The target is Immunity protein 51 of a polymorphic toxin system from Acidipropionibacterium.

Target sequence: MTEPITVIDFDGGSSVNFDAGTHPADTAVRAAGHEPNGYFWEGLVQYAFPGAEALEMDSEADMFSATGDRAVLEKLAPWLDALLADPDRVSALISQADSDGVEFDD

Starting nanobody (VHH), numbered sequentially along the chain: QVQLVESGGGLVQPGGSLRLSCAASGFTFDLFNMNWVRQPPGKGLEWVSAIDSFLDWTYYADSVEGRFTIIRDNDKKMVYLQMTSLKTEDTAVYYCARVKGAIEFMDAGSTDPEGQGTQVTVSS

Predicted complex (target, then binder):
Amino acid sequence: MTEPITVIDFDGGSSVNFDAGTHPADTAVRAAGHEPNGYFWEGLVQYAFPGAEALEMDSEADMFSATGDRAVLEKLAPWLDALLADPDRVSALISQADSDGVEFDD
Amino acid sequence: QVQLVESGGGLVQPGGSLRLSCAASGFTFDLFNMNWVRQPPGKGLEWVSAIDSFLDWTYYADSVEGRFTIIRDNDKKMVYLQMTSLKTEDTAVYYCARVKGAIEFMDAGSTDPEGQGTQVTVSS
């Protein structure tokens, strides 16, 4: 059971984080030949999330992490909750990213 | 092969309304975020509005918030811009564009318009 993704406030900023490797959409990532680690999700967010250029990514293999403007992160959190629960959406996005020549650093 | 065809522009009086349309083809429309940008006479591109492809979150420049509404129709592969309470400063050529990921406030420079745009002129 995964907890909802939320915005976390800290001294000097805000962040959104989630543990990699525990989500329903992981099956689509592996089926596409990728590893569903923090670096993969970072790449997909940069490709598909409209506010991604306003964020700084600081992910690790076992965790996605983005910092930035709280208002942008408040949109990112529910966007990620919906994406991680939706293998078909992730599969379609990976396929589109591949045809656009995007490479994931997974 | 990406094609975006804007239409619906015209001449309108201040306070009036218009609905712009953008017909998309040549890409998987429902996977892409979409922008409207505009180019006022003698100026560079100005970002107007965006709609995300997943949850239909909408974004607006401060100058148009409350007056313009961006709408997408994935079945018809259309994006619309419903404009109300038009002002003379809204006069511009309007373009739609697809967006791969990021939308920055006031950064129309990352936009990649493929169409000819549609002219909106707000004048007495």
């Amino acid at each position: 059971m995964t907890e909802p993704i939320t915005v976390i406030d800290f001294d000097g900023g805000s962040s959104v984080n989630f543990d990699a490797g525990t989500h329903p959409a992981d099956t689509a990532v592996r089926a596409a030949g990728h590893e569903p680690n923090g670096y993969f999700w970072e790449g997909l967010v940069q490709y598909a999330f409209p506010g991604a250029e306003a964020l700084e990514m600081d992910s690790e293999a076992d965790m996605f992490s983005a910092t930035g403007d709280r208002a942008v992160l408040e949109k990112l959190a529910p966007w990620l909750d919906a994406l991680l629960a939706d293998p078909d959406r992730v599969s379609a996005l990976i396929s589109q990213a591949d045809s656009d020549g995007v490479e994931f650093d997974d | 092969q990406v094609q975006l065809v804007e239409s619906g522009g015209g001449l309108v009086q201040p306070g009036g309304s218009l609905r712009l349309s953008c017909a998309a083809s040549g890409f998987t429309f429902d996977l892409f975020n979409m922008n409207w940008v505009r180019q006022p006479p003698g100026k560079g591109l100005e970002w107007v509005s965006a709609i995300d492809s997943f949850l239909d979150w909408t974004y607006y420049a401060d100058s148009v918030e409350g007056r313009f509404t961006i709408i997408r129709d994935n079945d018809k592969k259309m994006v619309y811009l419903q404009m109300t309470s038009l002002k003379t400063e809204d006069t511009a050529v309007y373009y739609c564009a697809r967006v791969k990921g990021a939308i920055e406030f006031m950064d129309a420079g990352s936009t990649d318009p493929e169409g000819q745009g549609t002219q909106v002129t707000v004048s007495s």

Every structure, gain, loss and lack of effect described here is computed rather than measured.

## Mutant 1: p.Phe54Leu/p.Met106Arg

The double swap p.Phe54Leu/p.Met106Arg ranks better than the starting design and becomes the running best. Binder Leu54 lies against the same target residues as the phenylalanine: Trp79, Ala82, Leu83 and Arg89. Neither residue at position 106 makes a lasting contact. Binder Leu55 now reaches target Pro78, and binder Trp57 and Thr58 hydrogen-bond to target Lys75, although binder Ala102 leaves target Ala52. The smaller leucine may let its loop settle closer, but neither swap is tested alone.

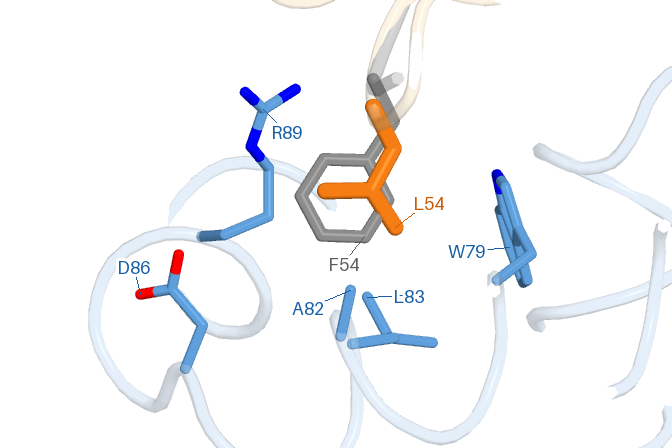
The p.Phe54Leu swap, with the old side chain in gray, the new one in orange, and target Trp79, Ala82, Leu83 and Arg89 in blue. Here and below, any dashes link polar atoms that lie close in one sampled model; the text follows the consensus of the predictions, so the two can differ.

## Mutant 2: p.Phe105Asn

The swap p.Phe105Asn is predicted to be neutral, and the running best keeps its phenylalanine. Both side chains rest on target Pro50, and asparagine adds a hydrogen bond to that residue's backbone. The polar gain may simply offset the loss of aromatic surface.

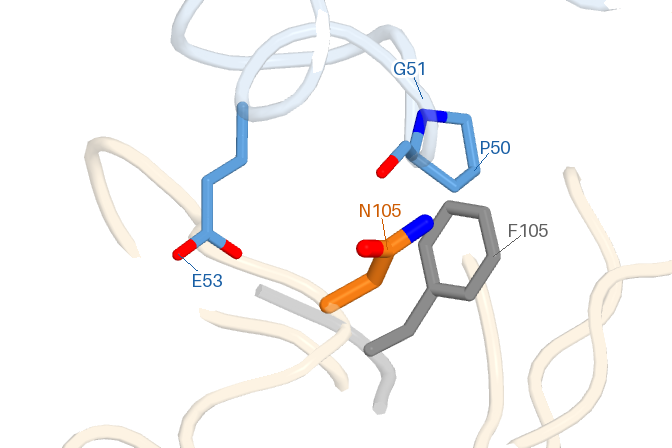
The p.Phe105Asn swap beside target Pro50, Gly51 and Glu53.

## Mutant 3: p.Lys100Arg

With p.Lys100Arg, predicted binding is essentially unchanged, so the swap is not retained. Binder Lys100 only grazes target Asp100, whereas arginine forms a salt bridge with it, and binder Glu104 no longer lies near the like-charged target Glu53. Pairing charges means stripping water from them, which may cancel the benefit here.

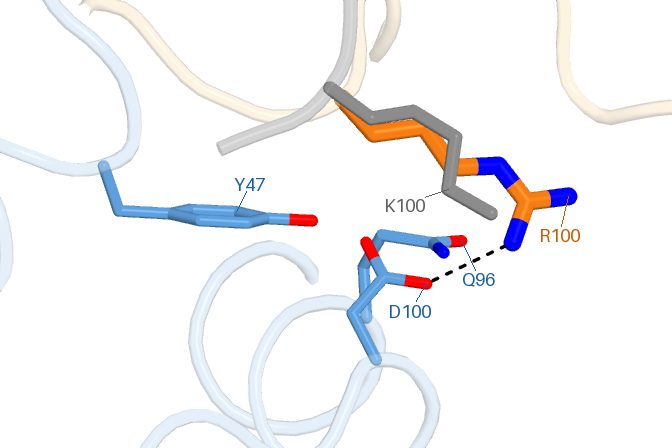
The p.Lys100Arg swap with target Tyr47, Gln96 and Asp100.

## Mutant 4: p.Leu54Asp

The modelled interface deteriorates sharply with p.Leu54Asp. In the running best, binder Leu54 nestles among target Trp79, Ala82, Leu83 and Arg89, but the mutant cannot be placed reliably on the target. Burying a carboxylate in this largely hydrophobic patch probably costs more than the nearby arginine can repay.

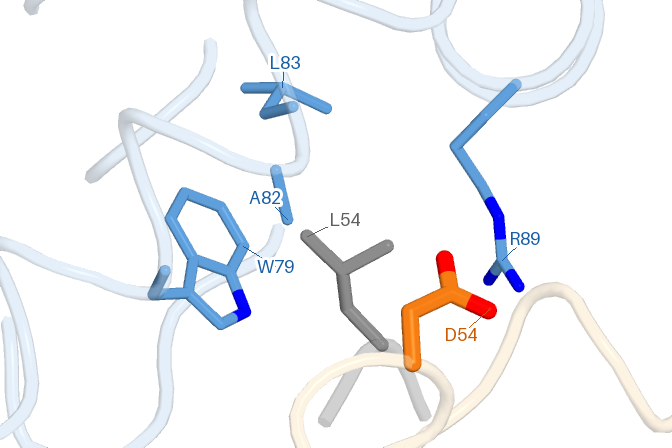
The p.Leu54Asp mutant laid onto the earlier design's pose, with target Trp79, Ala82, Leu83 and Arg89.

## Mutant 5: p.Leu55Glu/p.Trp57Tyr

The p.Leu55Glu/p.Trp57Tyr mutant ranks far worse than the running best. Before the swaps, binder Leu55 covers target Pro78 and Trp79, while binder Trp57 lies along target Lys75 and Pro78 and hydrogen-bonds to the lysine's backbone. Afterwards, no dependable binding mode emerges. A charge on a nonpolar surface is a plausible cause, though losing the indole ring may also matter.

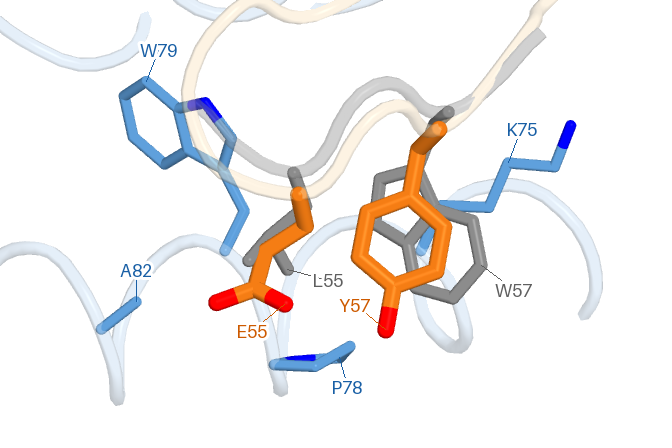
The p.Leu55Glu/p.Trp57Tyr swaps near target Lys75, Pro78, Trp79 and Ala82.

## Mutant 6: p.Ile103Tyr

Introducing p.Ile103Tyr leaves the ranking about the same, and the running best stands. Isoleucine and tyrosine alike merely brush target Glu53. In this background, binder position 103 seems too loosely engaged for a larger ring to make a difference.

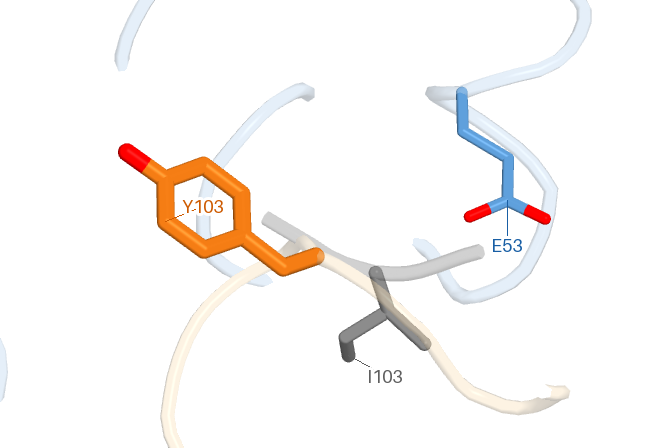
The p.Ile103Tyr swap next to target Glu53.

## Mutant 7: p.Leu31Val/p.Gly101Asp

The pair p.Leu31Val/p.Gly101Asp is predicted to be strongly deleterious. In the running best, binder Leu31 contacts target Arg89 and Ala92, and binder Gly101 just reaches target Tyr47. The mutant's placement is too uncertain for its contacts to be read. Valine may be too short, or aspartate may bring unwelcome charge and restrict the loop, but these possibilities cannot be separated.

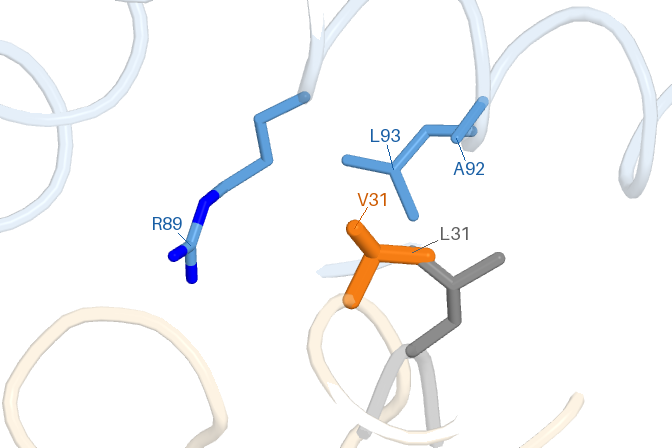
The p.Leu31Val swap with target Arg89, Ala92 and Leu93.

## Mutant 8: p.Ser53Glu/p.Ile103Tyr

Predicted binding is much weaker for p.Ser53Glu/p.Ile103Tyr. Binder Ser53 and Ile103 start with only marginal contacts, to target Arg89 and Glu53 respectively, yet the mutant finds no trustworthy pose. Because p.Ile103Tyr is neutral alone, suspicion falls on the binder's new glutamate. It may be too long or too costly to bury beside binder Leu54, even with an opposite charge nearby.

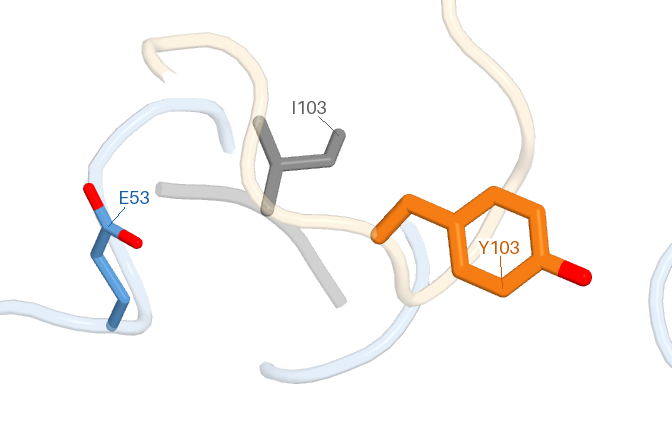
The p.Ile103Tyr swap of this pair, shown with target Glu53.

## Mutant 9: p.Trp57Phe/p.Gly101Tyr

With p.Trp57Phe/p.Gly101Tyr the modelled interface improves greatly, and both swaps enter the running best. Binder Phe57 gives up the tryptophan's hydrogen bond but still lies against target Lys75 and Pro78. Binder Tyr101 leans on target Tyr47, which glycine scarcely reaches.

Further along the loop, binder Ala102 meets target Ala48, while binder Ile103 contacts target Glu53 and forms a backbone-to-backbone hydrogen bond with target Gln46. Binder Glu104 also loses its close approach to target Glu53. This pattern suggests a better-seated loop, although the gain cannot be assigned to either swap.

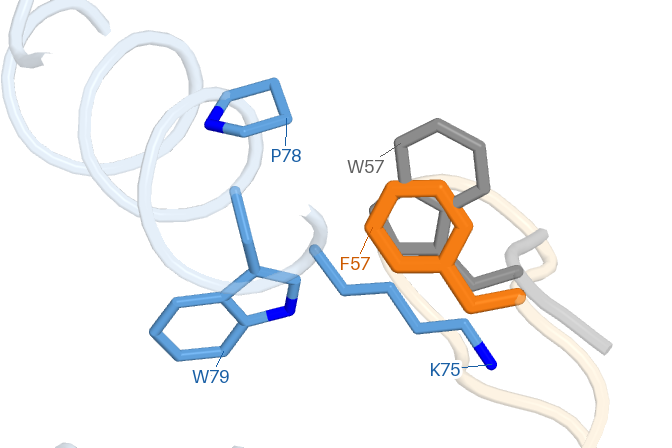
The p.Trp57Phe swap alongside target Lys75, Pro78 and Trp79.

## Mutant 10: p.Ser53Tyr/p.Ala102Tyr

The p.Ser53Tyr/p.Ala102Tyr mutant is predicted to bind far worse than the new running best. Binder Tyr53 touches more than serine does, reaching target Trp79, Arg89 and Leu93. However, binder Ala102 has a backbone hydrogen bond to target Tyr47 and fits against target Ala48 and Phe49, all of which tyrosine trades for contact with target Val102. Binder Ile103 also loses its bond to target Gln46 and its contact with target Glu53. Displacement of this loop probably outweighs the added packing.

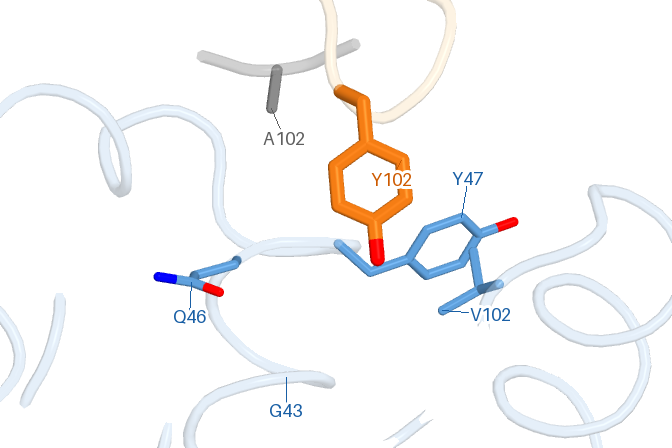
The p.Ala102Tyr swap, with the old binder laid onto the new pose, near target Gly43, Gln46, Tyr47 and Val102.

## Mutant 11: p.Asn33Asp/p.Ile103Arg

The combination p.Asn33Asp/p.Ile103Arg ranks worse and is set aside. Binder Asn33 hydrogen-bonds to the backbone of target Ala48 and contacts target Pro50; aspartate, lacking the amide donor, only skims the proline. Binder Arg103 abandons the isoleucine's site on target Gln46, Ala52 and Glu53 and hardly reaches target Asp100. Binder Phe32 and Asp52 lose contacts too, and gains at Leu55 and Tyr101 apparently fail to compensate. Either swap could be responsible.

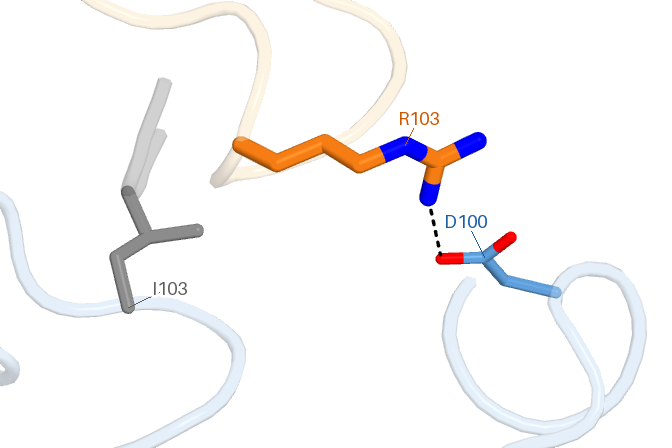
The p.Ile103Arg swap and target Asp100, with the old binder laid onto the new pose.

## Mutant 12: p.Asp52Leu

Predicted binding weakens with p.Asp52Leu. Leucine preserves the contact of binder Asp52 with target Pro50 but cannot accept its hydrogen bond from target Trp79. Despite some new packing elsewhere, binder Asn33 disengages from target Ala48 and Pro50, and binder Phe57 from target Pro78. The aspartate appears to support a local polar arrangement that hydrophobic bulk cannot replace.

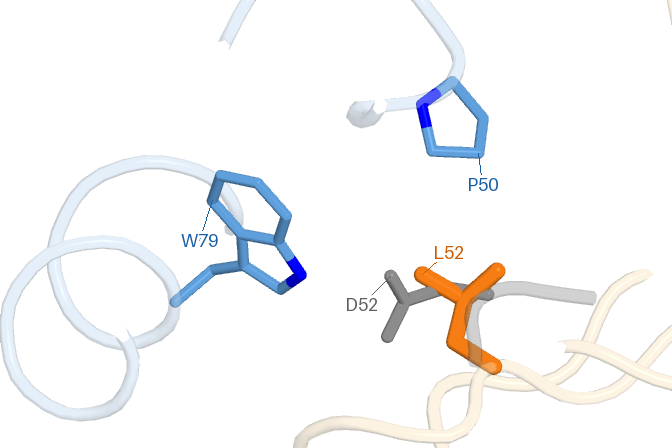
The p.Asp52Leu swap with target Pro50 and Trp79.

## Mutant 13: p.Ala102Leu

The single swap p.Ala102Leu is predicted to be deleterious. Whereas alanine bonds to the backbone of target Tyr47 and tucks against target Ala48 and Phe49, leucine holds no consistent contact. Binder Ile103 again loses its hydrogen bond to target Gln46. A larger side chain seems to keep the two backbones apart.

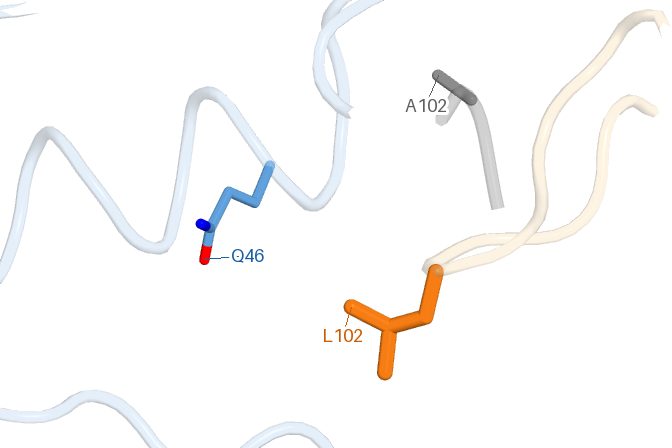
The p.Ala102Leu swap near target Gln46, with the old binder laid onto the new pose.

## Mutant 14: p.Ile103Pro

The modelled interface deteriorates with p.Ile103Pro. Proline still touches target Gln46, but loses the isoleucine's backbone hydrogen bond to it and the packing against target Ala52 and Glu53. Proline has no amide hydrogen to donate and constrains the chain, both of which probably matter now that this loop lies against the target.

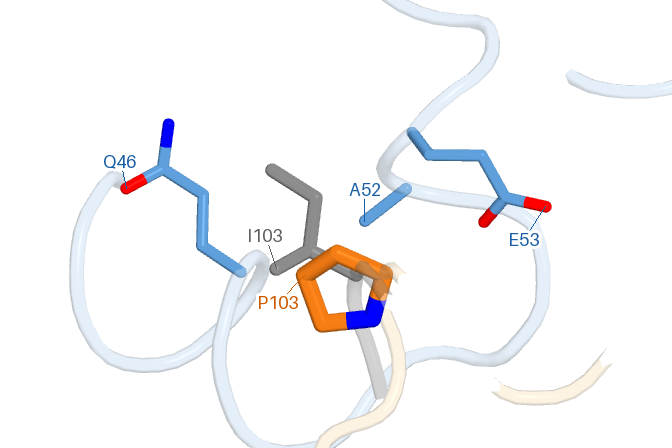
The p.Ile103Pro swap beside target Gln46, Ala52 and Glu53.

## Mutant 15: p.Asp52Trp

The p.Asp52Trp mutant ranks far below the running best. Binder Asp52 engages target Pro50 and Trp79, whereas the tryptophan version yields no credible complex. Like leucine, tryptophan removes the hydrogen-bond acceptor, and its much greater bulk probably crowds the site as well.

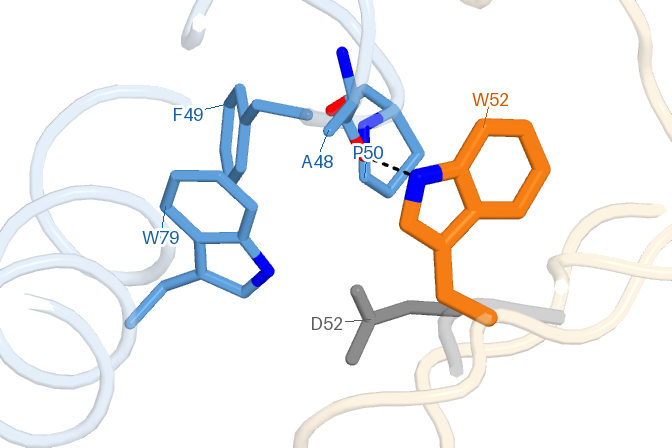
The p.Asp52Trp swap among target Ala48, Phe49, Pro50 and Trp79.

## Mutant 16: p.Tyr101Lys

The swap p.Tyr101Lys is predicted to be beneficial and is carried into the running best. Lysine lies against target Tyr47, as the tyrosine does, and binder Ala102 gains contact with target Pro50. An aromatic ring thus seems unnecessary at position 101, where a flexible hydrocarbon stem may supply the packing while letting the loop settle further.

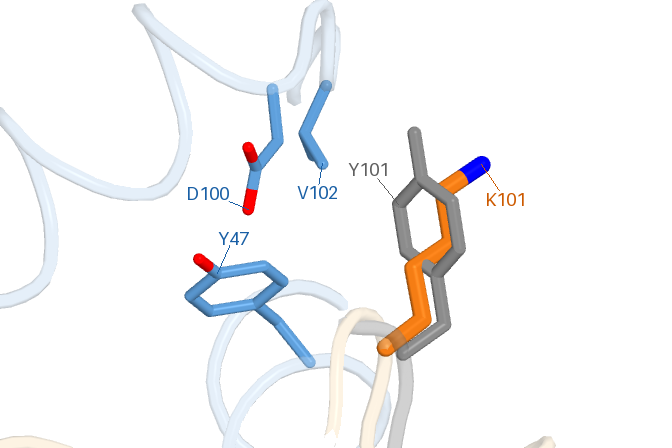
The p.Tyr101Lys swap with target Tyr47, Asp100 and Val102.

## Mutant 17: p.Phe32Arg

Predicted binding is stronger with p.Phe32Arg, making this mutant the running best. Arginine keeps the phenylalanine's contact with target Gln96 and adds a salt bridge to target Asp100, which binder Lys100 now also contacts. New hydrogen bonds link the backbones of binder Leu31 and Ala102 to target Gln96 and Gln46, respectively. This wider tightening may explain why a bridge to Asp100 accompanies a gain here but not in p.Lys100Arg.

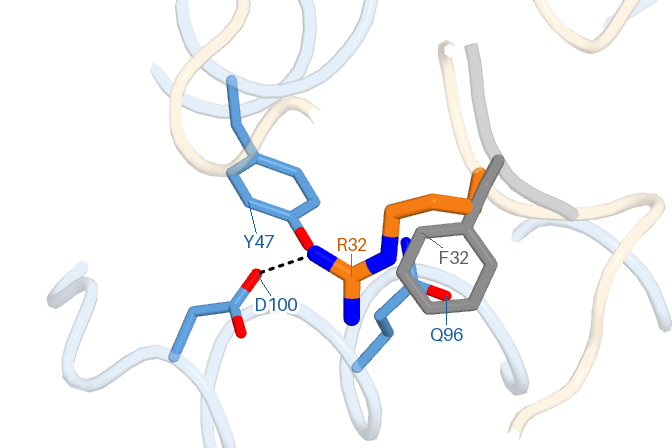
The p.Phe32Arg swap near target Tyr47, Gln96 and Asp100.

## Mutant 18: p.Ala102Tyr/p.Ile103Ala

The p.Ala102Tyr/p.Ile103Ala mutant is predicted to bind much worse. Binder Ala102 bonds to the backbones of target Gln46 and Tyr47 and fits against target Tyr47 through Pro50, whereas tyrosine meets only target Val102. Binder Ala103 keeps the backbone bond to Gln46 but shifts its packing to Pro50. Binder Phe57 and Tyr59 also release target Trp79 and Gly51, respectively. Bulk at position 102 is the likelier cause, given the leucine result, though shortening Ile103 may contribute.

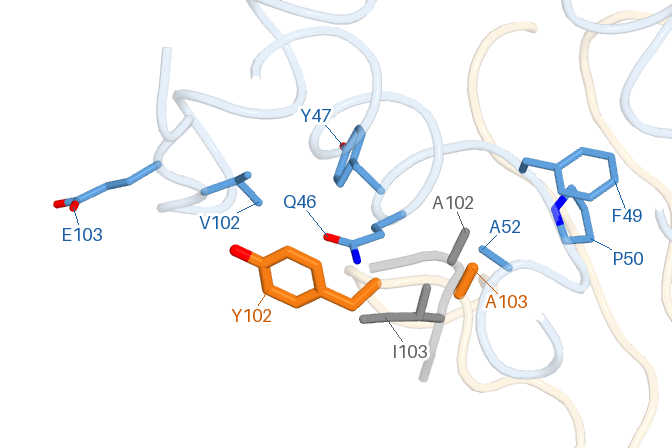
The p.Ala102Tyr/p.Ile103Ala swaps with target Gln46, Tyr47, Phe49, Pro50, Ala52 and Val102.

## Mutant 19: p.Ala102Gly

With p.Ala102Gly the design ranks far worse, and alanine stays. Glycine loses the backbone bonds and close packing, leaving only faint contact with target Gln46 and Glu53. Binder Phe57 and Tyr59 again let go of target Trp79 and Gly51, despite scattered gains elsewhere. Alanine's methyl group probably both fills a small recess and limits the loop's flexibility.

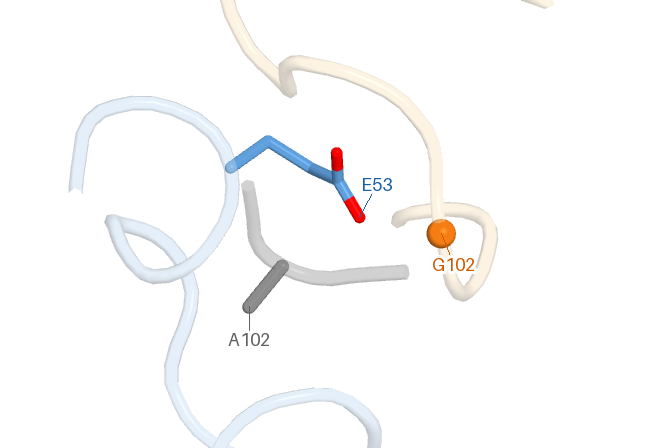
The p.Ala102Gly swap and target Glu53, with the old binder laid onto the new pose.

## The best design and the target's preferences

Mutant 17 is the best design overall and ranks far better than the start, from which it differs by p.Phe32Arg/p.Phe54Leu/p.Trp57Phe/p.Gly101Lys/p.Met106Arg. Its interface is predicted with confidence.

Final sequence: QVQLVESGGGLVQPGGSLRLSCAASGFTFDLRNMNWVRQPPGKGLEWVSAIDSLLDFTYYADSVEGRFTIIRDNDKKMVYLQMTSLKTEDTAVYYCARVKKAIEFRDAGSTDPEGQGTQVTVSS

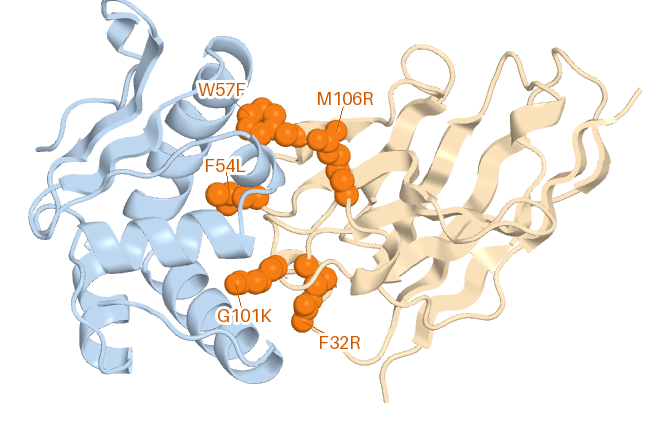
The whole final complex, with the target in pale blue, the binder in pale orange and the side chains that differ from the start as orange spheres.

The predictions favor nonpolar side chains at binder positions 54, 55 and 57, here two leucines and a phenylalanine, against the target helix spanning Lys75 to Leu83. Beside them they favor compact polar residues, with binder Asn33, Asp52 and Ser53 hydrogen-bonding to target Ala48, Trp79 and Arg89, respectively.

Along target Gln46 to Glu53, the models favor close backbone pairing. Alanine fits binder position 102 best, flanked by lysine at 101 and isoleucine at 103. Positive charge suits position 32, opposite target Asp100. Binder Arg106 likewise pairs with target Glu53 in the final model, although its own contribution is untested.

The predictions argue against aspartate at binder position 54, bulky hydrophobic residues at 52, proline at 103, and either enlarging or removing the methyl group at 102. Acidic residues at 53, 55 and 101 also look unfavorable, on the weaker evidence of paired swaps. An added hydrogen bond or salt bridge need not strengthen predicted binding, and the favored designs keep both the hydrophobic patch covered and the two backbones together.